# Mutating a nanobody against a PadR family regulator

The target is a PadR family transcriptional regulator from Erysipelotrichaceae: MRKRTDFFRIEMLALKLLQAGDQYGYEISQEIAKRTENFFRIREGILYPVLYRLEDNGYISSEKKNTSVRQVKVYYHLEDKGREYLESLYDYYRKSVDCIDRFMEIDRKKGA

The starting binder is a 112-residue nanobody: EVQLVESGGGLVQAGGSLRLSCVASGITDETLFMAWYRQPPGNERDWVATIHDGRGYYADSVKGRFTVSRDNAKNTLYLQMNSLEPEDTATYYCWDVDEDIWGQGTLVTVSS

Folding the sequences together gives this model.
């Protein structure tokens, strides 16, 4: 199996965090790492391309805000299209997991 | 075994230009997801640019001045750096995202 970064999983996690409120990219990265106990540690070089593509598709929007005298940060906001996309991503993920789990149980059913 | 070797660093005056190269060896087929990071003296490693599927993404601090590109025939990642500023002084690293492999770095010093 080829090793490829799973953009759909990263998209789902980022969109889920934005569902709770607007955040800047560093907060998204840190919260993903915290909530997954560092299973997903997503560097800026991956996260920002994902965020740019979500914005290009109209799933999120961005705004520059001054957070201190010398800092401007880009905050992201989840749009209605993005909420629908998040639901579809999670629904597909759940169905995939259910199908795979049933497939992995085949031999255990015969063990009776 | 995969190795990344950066080159093209050196001393340059402010306002000047420099092109960095990152040559991948031991790679069999695809290095389509790569990034440049930099580490200024005494600071943490910062994201500079990413290339994914032929599209470049850039940190705000370098947009309009830096261009990331790839020559697939030579298996080489480039970073064209224009309008260099003293704040661009750093060791520059390339990163193969899918293999999670870093080069050894090349030093860029921008004098005022």
């Amino acid at each position: 199996m080829r090793k490829r970064t799973d953009f759909f999983r990263i998209e789902m996690l980022a969109l889920k965090l934005l569902q709770a409120g607007d955040q800047y990219g560093y907060e998204i990265s840190q919260e993903i790492a915290k909530r997954t106990e560092n299973f997903f540690r997503i560097r800026e070089g991956i996260l920002y391309p994902v965020l740019y593509r979500l914005e290009d598709n109209g799933y999120i929007s961005s705004e520059k805000k001054n957070t201190s005298v010398r800092q401007v940060k880009v905050y992201y906001h989840l749009e209605d299209k993005g909420r629908e996309y998040l639901e579809s991503l999670y629904d597909y993920y759940r169905k995939s997991v259910d199908c795979i789990d049933r497939f992995m149980e085949i031999d255990r059913k015969k063990g009776a | 075994e995969v190795q990344l070797v950066e080159s093209g660093g050196g001393l340059v005056q402010a306002g000047g230009s420099l092109r960095l190269s990152c040559v991948a060896s031991g790679i069999t087929d695809e290095t389509l997801f790569m990034a440049w990071y930099r580490q200024p003296p005494g600071n943490e490693r910062d994201w500079v640019a990413t290339i994914h599927d032929g599209r470049g993404y850039y940190a705000d601090s370098v947009k309009g001045r830096f261009t990331v590109s790839r020559d697939n025939a030579k298996n080489t990642l480039y970073l064209q750096m224009n309008s260099l500023e003293p704040e661009d002084t750093a060791t520059y690293y390339c990163w193969d995202v899918d293999e999670d492999i870093w080069g050894q770095g090349t030093l860029v010093t921008v004098s005022s």

The site combines the target's basic N-terminal stretch, M1 to F7, with R43 and the helical surface from E44 to D56. The nanobody meets it with both CDR loops and framework residues. Numbering is sequential along each chain, with no antibody scheme applied.

All structures and outcomes here come from computation, and none has been measured. Each step mutates the template, meaning the best design so far, and is compared with it. Residues belong to the binder unless marked as the target's.

## Step 1: F33M and Y57A

Q: What happens with F33M in CDR1 and Y57A in CDR2?

A: The design ranks far worse. In the template, F33 packs against target T5, F7 and I46, and Y57 against target P49 and Y52. The variant has no reliable pose, perhaps because losing these rings removes too much packing surface.

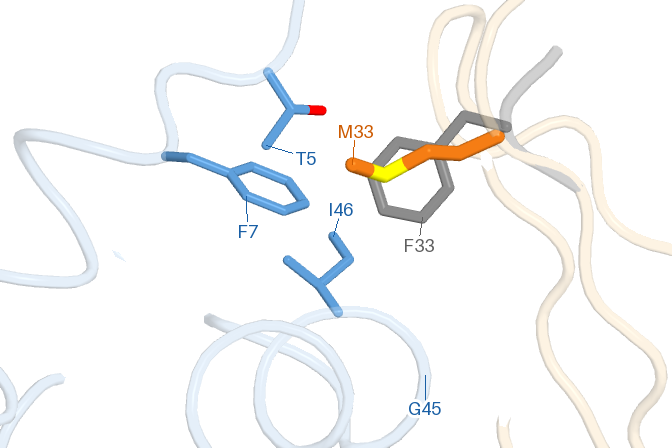
F33M overlaid on the template's pose near target T5, F7, G45 and I46, with the old side chain gray, the new one orange and target residues blue. In every panel, a dashed line is a polar contact in that particular model; the text goes by what most predictions agree on, which may be fewer bonds.

## Step 2: F33Y and Y57G

Q: How do F33Y and Y57G fare at the same positions?

A: They are predicted to be strongly deleterious, and the binder again cannot be placed with confidence. Position 33 stays aromatic while position 57 loses its side chain. Removal of Y57 is common to both steps, which makes it a suspect without isolating it.

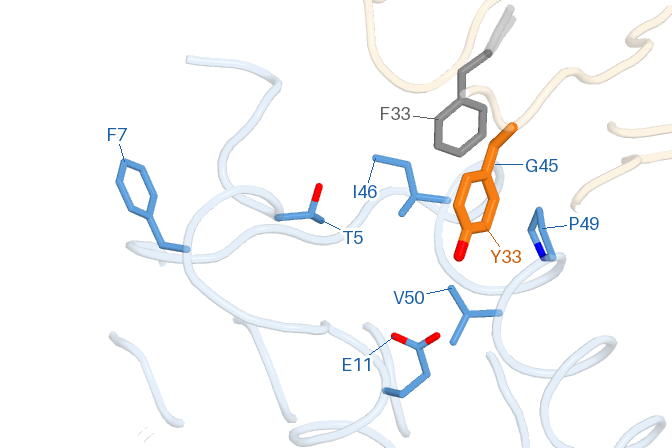
F33Y among target T5, F7, G45, I46 and P49.

## Step 3: H52Y, V97A and E99N

Q: What does H52Y in CDR2 do alongside V97A and E99N in CDR3?

A: This variant ranks better and becomes the template. Y52 still packs on target F7, though the histidine's hydrogen bond to target R53 is gone. The smaller A97 still meets target I46. N99 grazes target R2, where E99 had no stable contact, and D100 gains a salt bridge to target R43. A smaller residue at 97 may let CDR3 settle, but the credit cannot be divided.

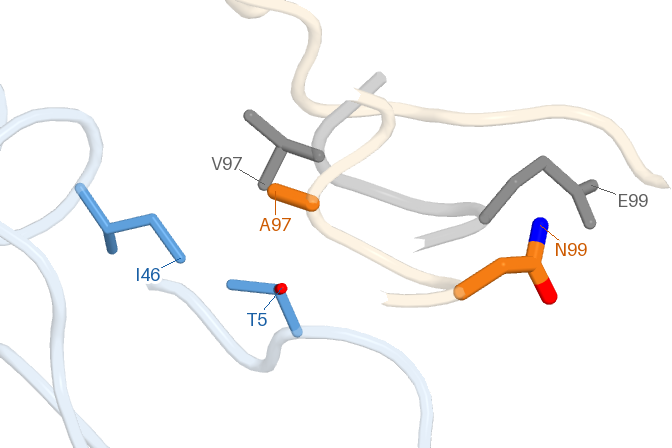
V97A and E99N with target T5 and I46.

## Step 4: D29L and Y57R

Q: What comes of D29L in CDR1 with Y57R?

A: The pair ranks far worse, with no dependable pose. D29 only brushed target R4, whereas Y57 lay against target P49 and Y52. A flexible, charged arginine is plausibly a poor substitute for a flat ring there.

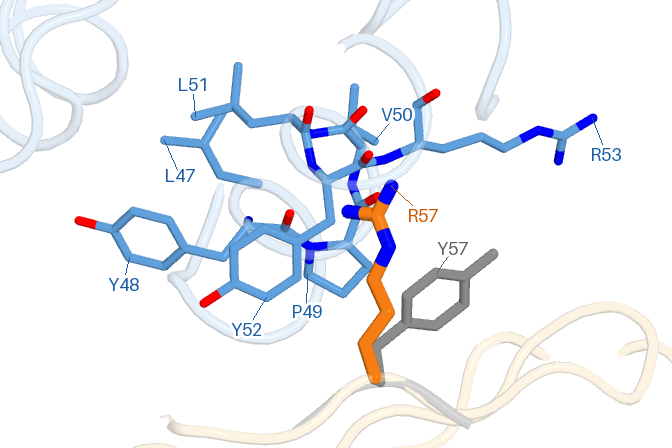
Y57R overlaid on the template's pose, near target Y48, P49, Y52 and R53.

## Step 5: T31G and D53E

Q: How does the design respond to T31G in CDR1 and D53E in CDR2?

A: The change is predicted to be neutral, so the template stays. G31 skims target R2, where T31 had no lasting contact. The longer E53 turns a marginal touch on target R53 into a salt bridge. Exposed charge pairs compete with water, which may explain the lack of gain.

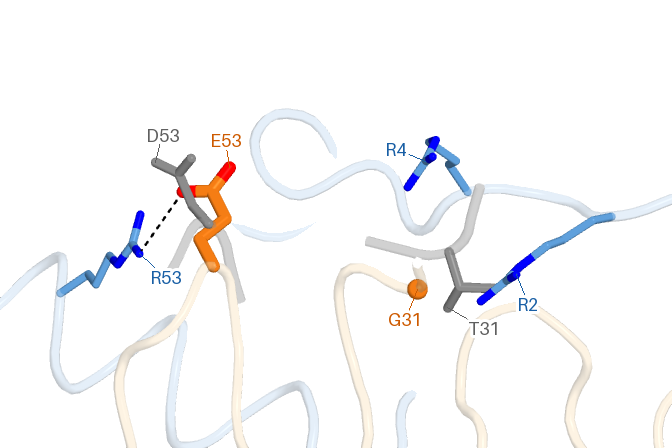
D53E and T31G with target R2, R4 and R53.

## Step 6: D98E and D100T

Q: What follows from D98E and D100T in CDR3?

A: The ranking drops sharply, and no trustworthy pose remains. D98 had hydrogen-bonded to target T5, including its backbone, and D100 had paired with target R43. Glutamate may overshoot the first site, and threonine lacks the charge for the second.

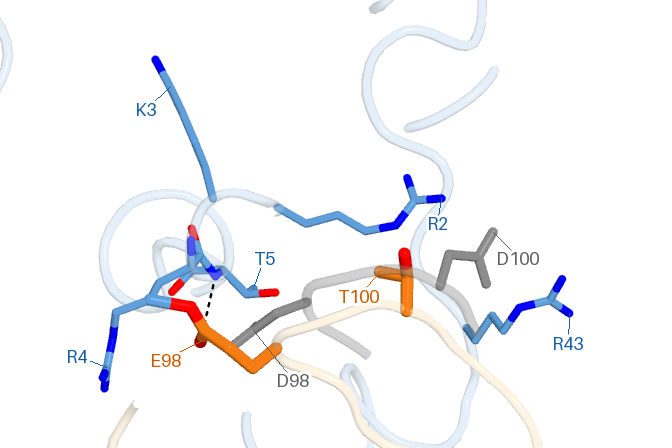
D98E and D100T near target R2 to T5 and R43.

## Step 7: F33H and Y52N

Q: Where do F33H and Y52N leave the design?

A: It ranks far worse. H33 keeps the packing on target I46 but loses target T5 and F7. N52 also leaves target F7 and merely grazes target R53, while D98 loses its hydrogen bonds to target T5. These more polar replacements seem to loosen the hold on the target's N-terminal stretch.

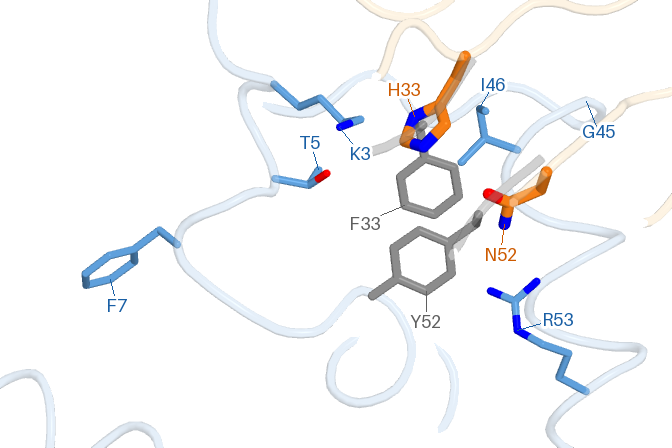
F33H and Y52N with target T5, F7, I46 and R53.

## Step 8: A97L and D100F

Q: What is the effect of A97L and D100F in CDR3?

A: A strongly deleterious effect is predicted, and the pose becomes uncertain. Leucine may crowd the spot where A97 meets target I46, and phenylalanine cannot replace the salt bridge from D100 to target R43.

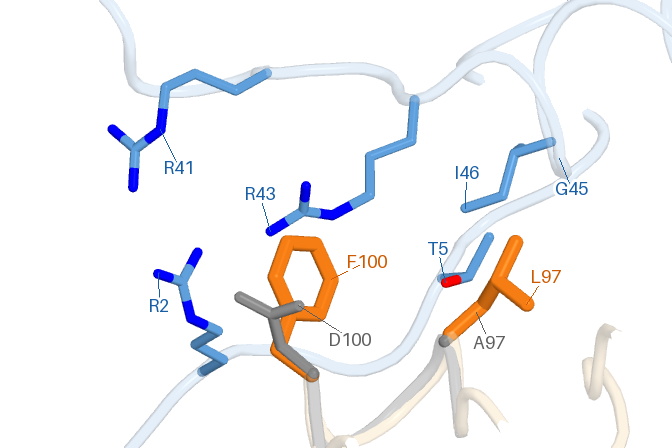
D100F and A97L overlaid on the template's pose, near target T5, R43 and I46.

## Step 9: T28N and F33A

Q: How do T28N and F33A in CDR1 compare with the template?

A: They are predicted to be beneficial and are carried forward. Position 28 makes no stable contact before or after. A33 keeps only target T5, giving up target F7 and I46. Meanwhile, Y52 gains a hydrogen bond to the backbone of target F7, and Y57 now packs on that residue. Removing the ring plausibly makes room for the tyrosines, though T28N could also contribute.

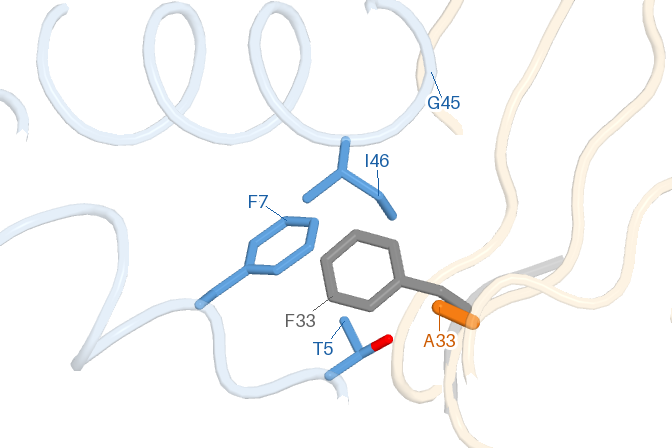
F33A with target T5, F7, G45 and I46.

## Step 10: D53E and A97V

Q: What happens when D53E is paired with A97V?

A: The result ranks far worse. D53 had no stable contact, and E53 only brushes target R53. V97 packs on target I46 as alanine did, but Y52 loses its bond to the target F7 backbone and W95 loses its packing on target G45. Since D53E was part of a neutral pair on an earlier template, valine's bulk is the likelier cause.

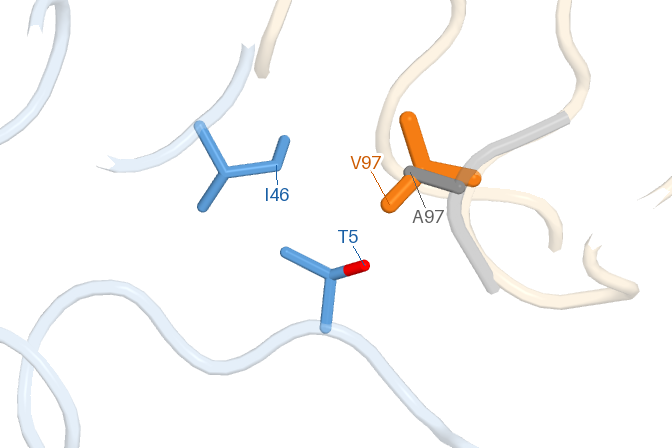
A97V beside target T5 and I46.

## Step 11: T31G and L32D

Q: What do T31G and L32D do in CDR1?

A: The design ranks about the same, and neither mutation is kept. Position 31 stays out of steady contact. D32 forms a salt bridge with target R4, where leucine had no stable partner. An acid suits this basic stretch, yet the pair brings no net gain.

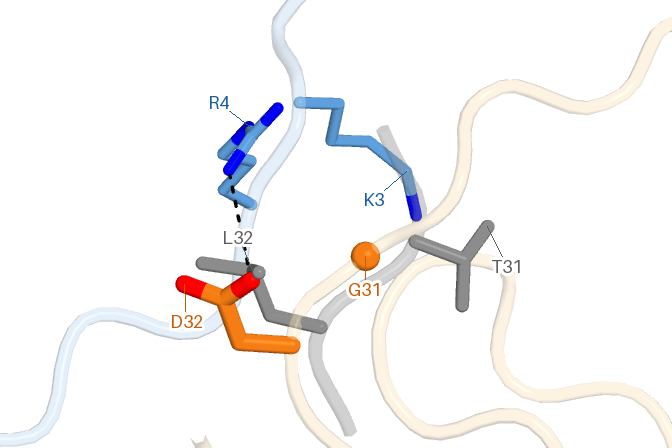
L32D and T31G near target K3 and R4.

## Step 12: T50I and A97Q

Q: How does T50I in CDR2 fare with A97Q?

A: This variant ranks far worse and lacks a credible pose. T50 had packed on target P49 and hydrogen-bonded to the backbone of target G45, a bond isoleucine's side chain cannot make. Glutamine also puts a larger, polar group where A97 met target I46. Either could be responsible.

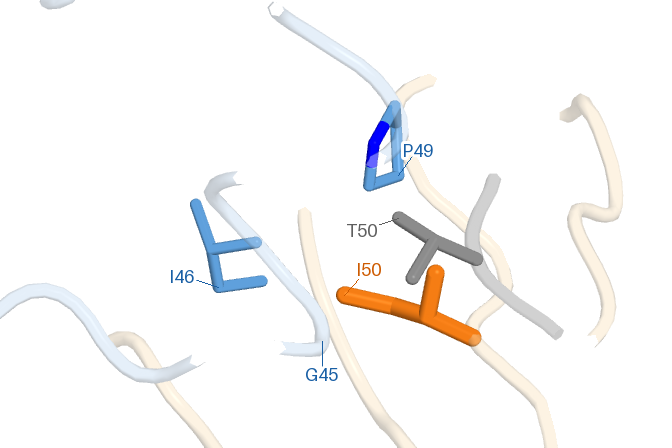
T50I with target G45, I46 and P49.

## Step 13: D29I and L32D

Q: What results from D29I together with L32D?

A: The combination ranks better and becomes the template. Position 29 has no steady contact in either form. D32, replacing a leucine with no stable partner, this time pairs with target R2, and T31 gains a hydrogen bond to the same arginine. The difference from step 11 could come from keeping T31 or from I29 reshaping the loop.

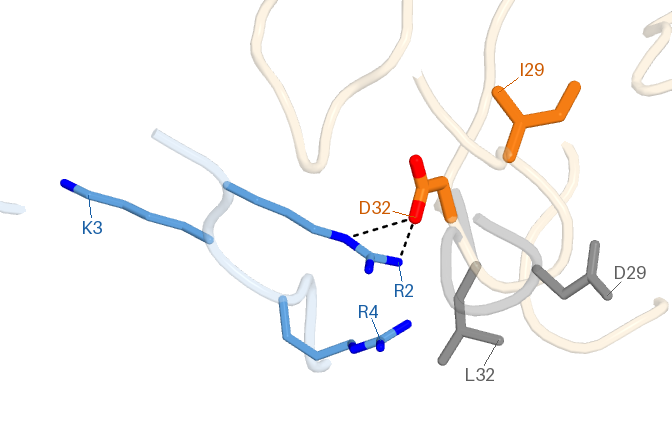
L32D and D29I near target R2, K3 and R4.

## Step 14: Y52H and Y58M

Q: What is the outcome of Y52H and Y58M in CDR2?

A: They are predicted to be deleterious. H52 still packs on target F7, but loses the tyrosine's backbone hydrogen bond there and its packing on target T5. Position 58 only grazes target Y52 either way, and Y57 gains packing on it. Histidine's shorter reach is the likely cost.

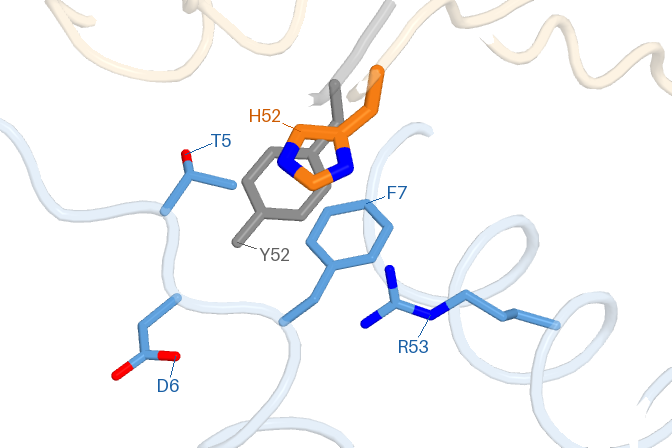
Y52H with target T5, D6, F7 and R53.

## Step 15: R55I and Y58I

Q: How does the ranking respond to R55I and Y58I in CDR2?

A: It stays about level, and the template is retained. I55 gives up the salt bridge to target D56 and finds no new partner. I58 brushes target Y52 as before, while Y57 gains packing there. The salt bridge appears dispensable, unless that packing offsets its loss.

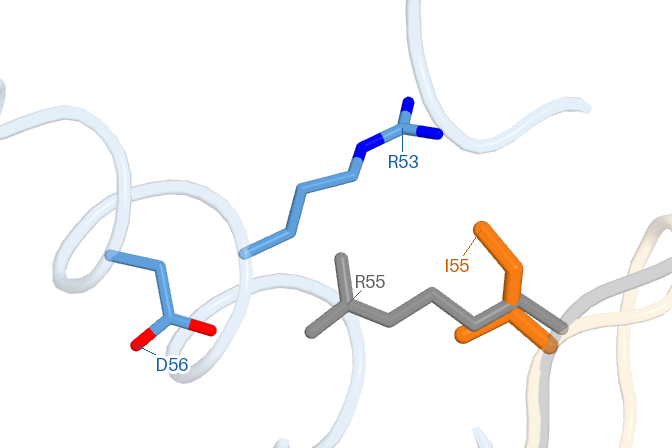
R55I near target R53 and D56.

## Step 16: R55Y and D98N

Q: What do R55Y and D98N bring?

A: The design ranks worse. Y55 loses the salt bridge to target D56. N98 keeps the backbone pairing with target K3 and a hydrogen bond to target T5, and adds packing on target R2, but loses target R4 and the bond to the T5 backbone. T31 also releases target R2, and Y52 loses target T5 and the target F7 backbone. Given step 15, the missing charge at 98 is the stronger suspect.

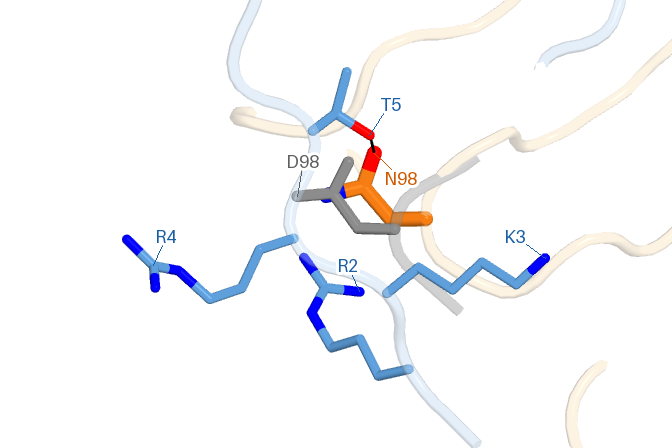
D98N with target R2, K3, R4 and T5.

## Step 17: Y58E and A59S

Q: What about Y58E and A59S in CDR2?

A: These mutations are predicted to be deleterious. Both positions only skim target Y52, before and after. Y57 gains packing on that residue, while T31 loses its hydrogen bond to target R2. The local contacts do not explain the decline.

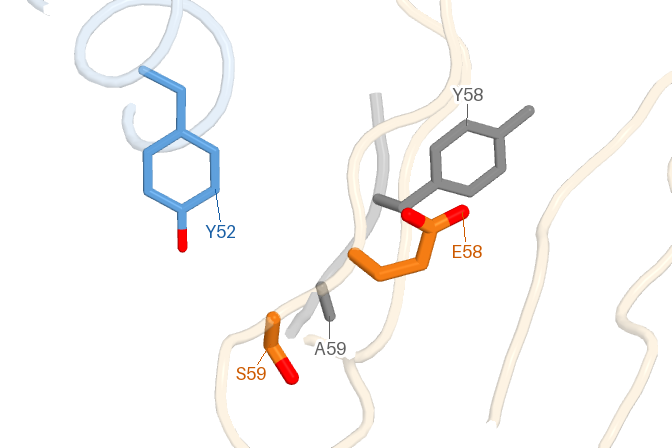
Y58E and A59S beside target Y52.

## Step 18: T50H, N99E and D100E

Q: How do T50H, N99E and D100E perform together?

A: They rank far worse, leaving the pose unresolved. In the template, T50 fits against target G45 and P49, N99 packs on target R2, and D100 pairs with target R43. Histidine may be too large so near the target's backbone, though the longer CDR3 side chains could also interfere.

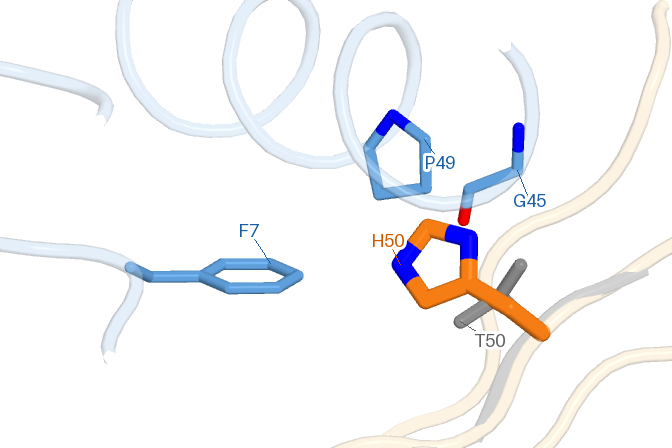
T50H overlaid on the template's pose, near target F7, G45 and P49.

## Step 19: R55N and D98Q

Q: What happens with R55N and D98Q?

A: The pair is predicted to be strongly deleterious. N55 loses target D56. Q98 barely reaches target K3, abandoning the aspartate's hydrogen bonds and its packing on target R4. D32 loses its salt bridge to target R2, and both A33 and Y52 come off target T5. A longer, uncharged residue at 98 seems to unsettle the whole stretch.

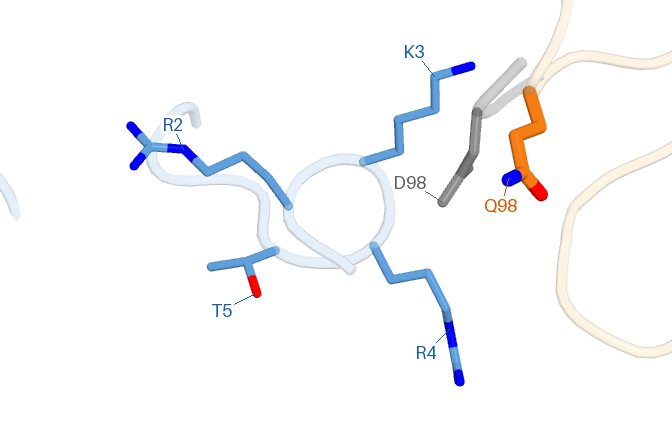
D98Q with target R2, K3, R4 and T5.

## What this target wants

The best design is the template from step 13, carrying T28N, D29I, L32D, F33A, H52Y, V97A and E99N. It ranks far better than the start and has a confidently predicted interface.

Its sequence is: EVQLVESGGGLVQAGGSLRLSCVASGINIETDAMAWYRQPPGNERDWVATIYDGRGYYADSVKGRFTVSRDNAKNTLYLQMNSLEPEDTATYYCWDADNDIWGQGTLVTVSS

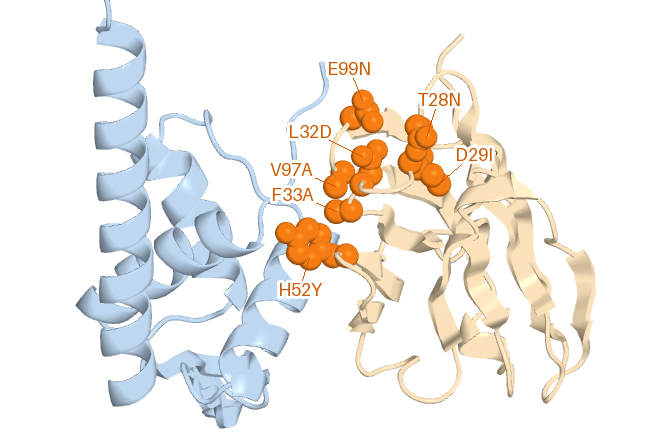
The final complex, with the target pale blue, the binder pale orange and side chains that differ from the start as orange spheres.

The predictions favor short acidic and polar side chains along the target's N-terminal stretch. D98 holds target K3 to T5, while T31, D32 and N99 gather around target R2. Nearby, D100 pairs with target R43.

Around target F7 and I46, they favor tyrosines at 52 and 57 with alanines at 33 and 97. Against the helix, the small hydroxyl-bearing T50 joins Y37 in bonding to the target G45 backbone. W47, W95 and W102 supply broad packing from target R43 to Y52, although these tryptophans and Y37 are never varied.

Because mutations always come in groups, the warnings are inferences. The predictions argue against removing the ring at 57, shortening Y52, enlarging 50 or 97, and replacing the aspartates at 98 and 100, even with glutamate. Salt bridges to target R53 or D56 appear to matter less than a close fit around target T5, F7, G45 and I46.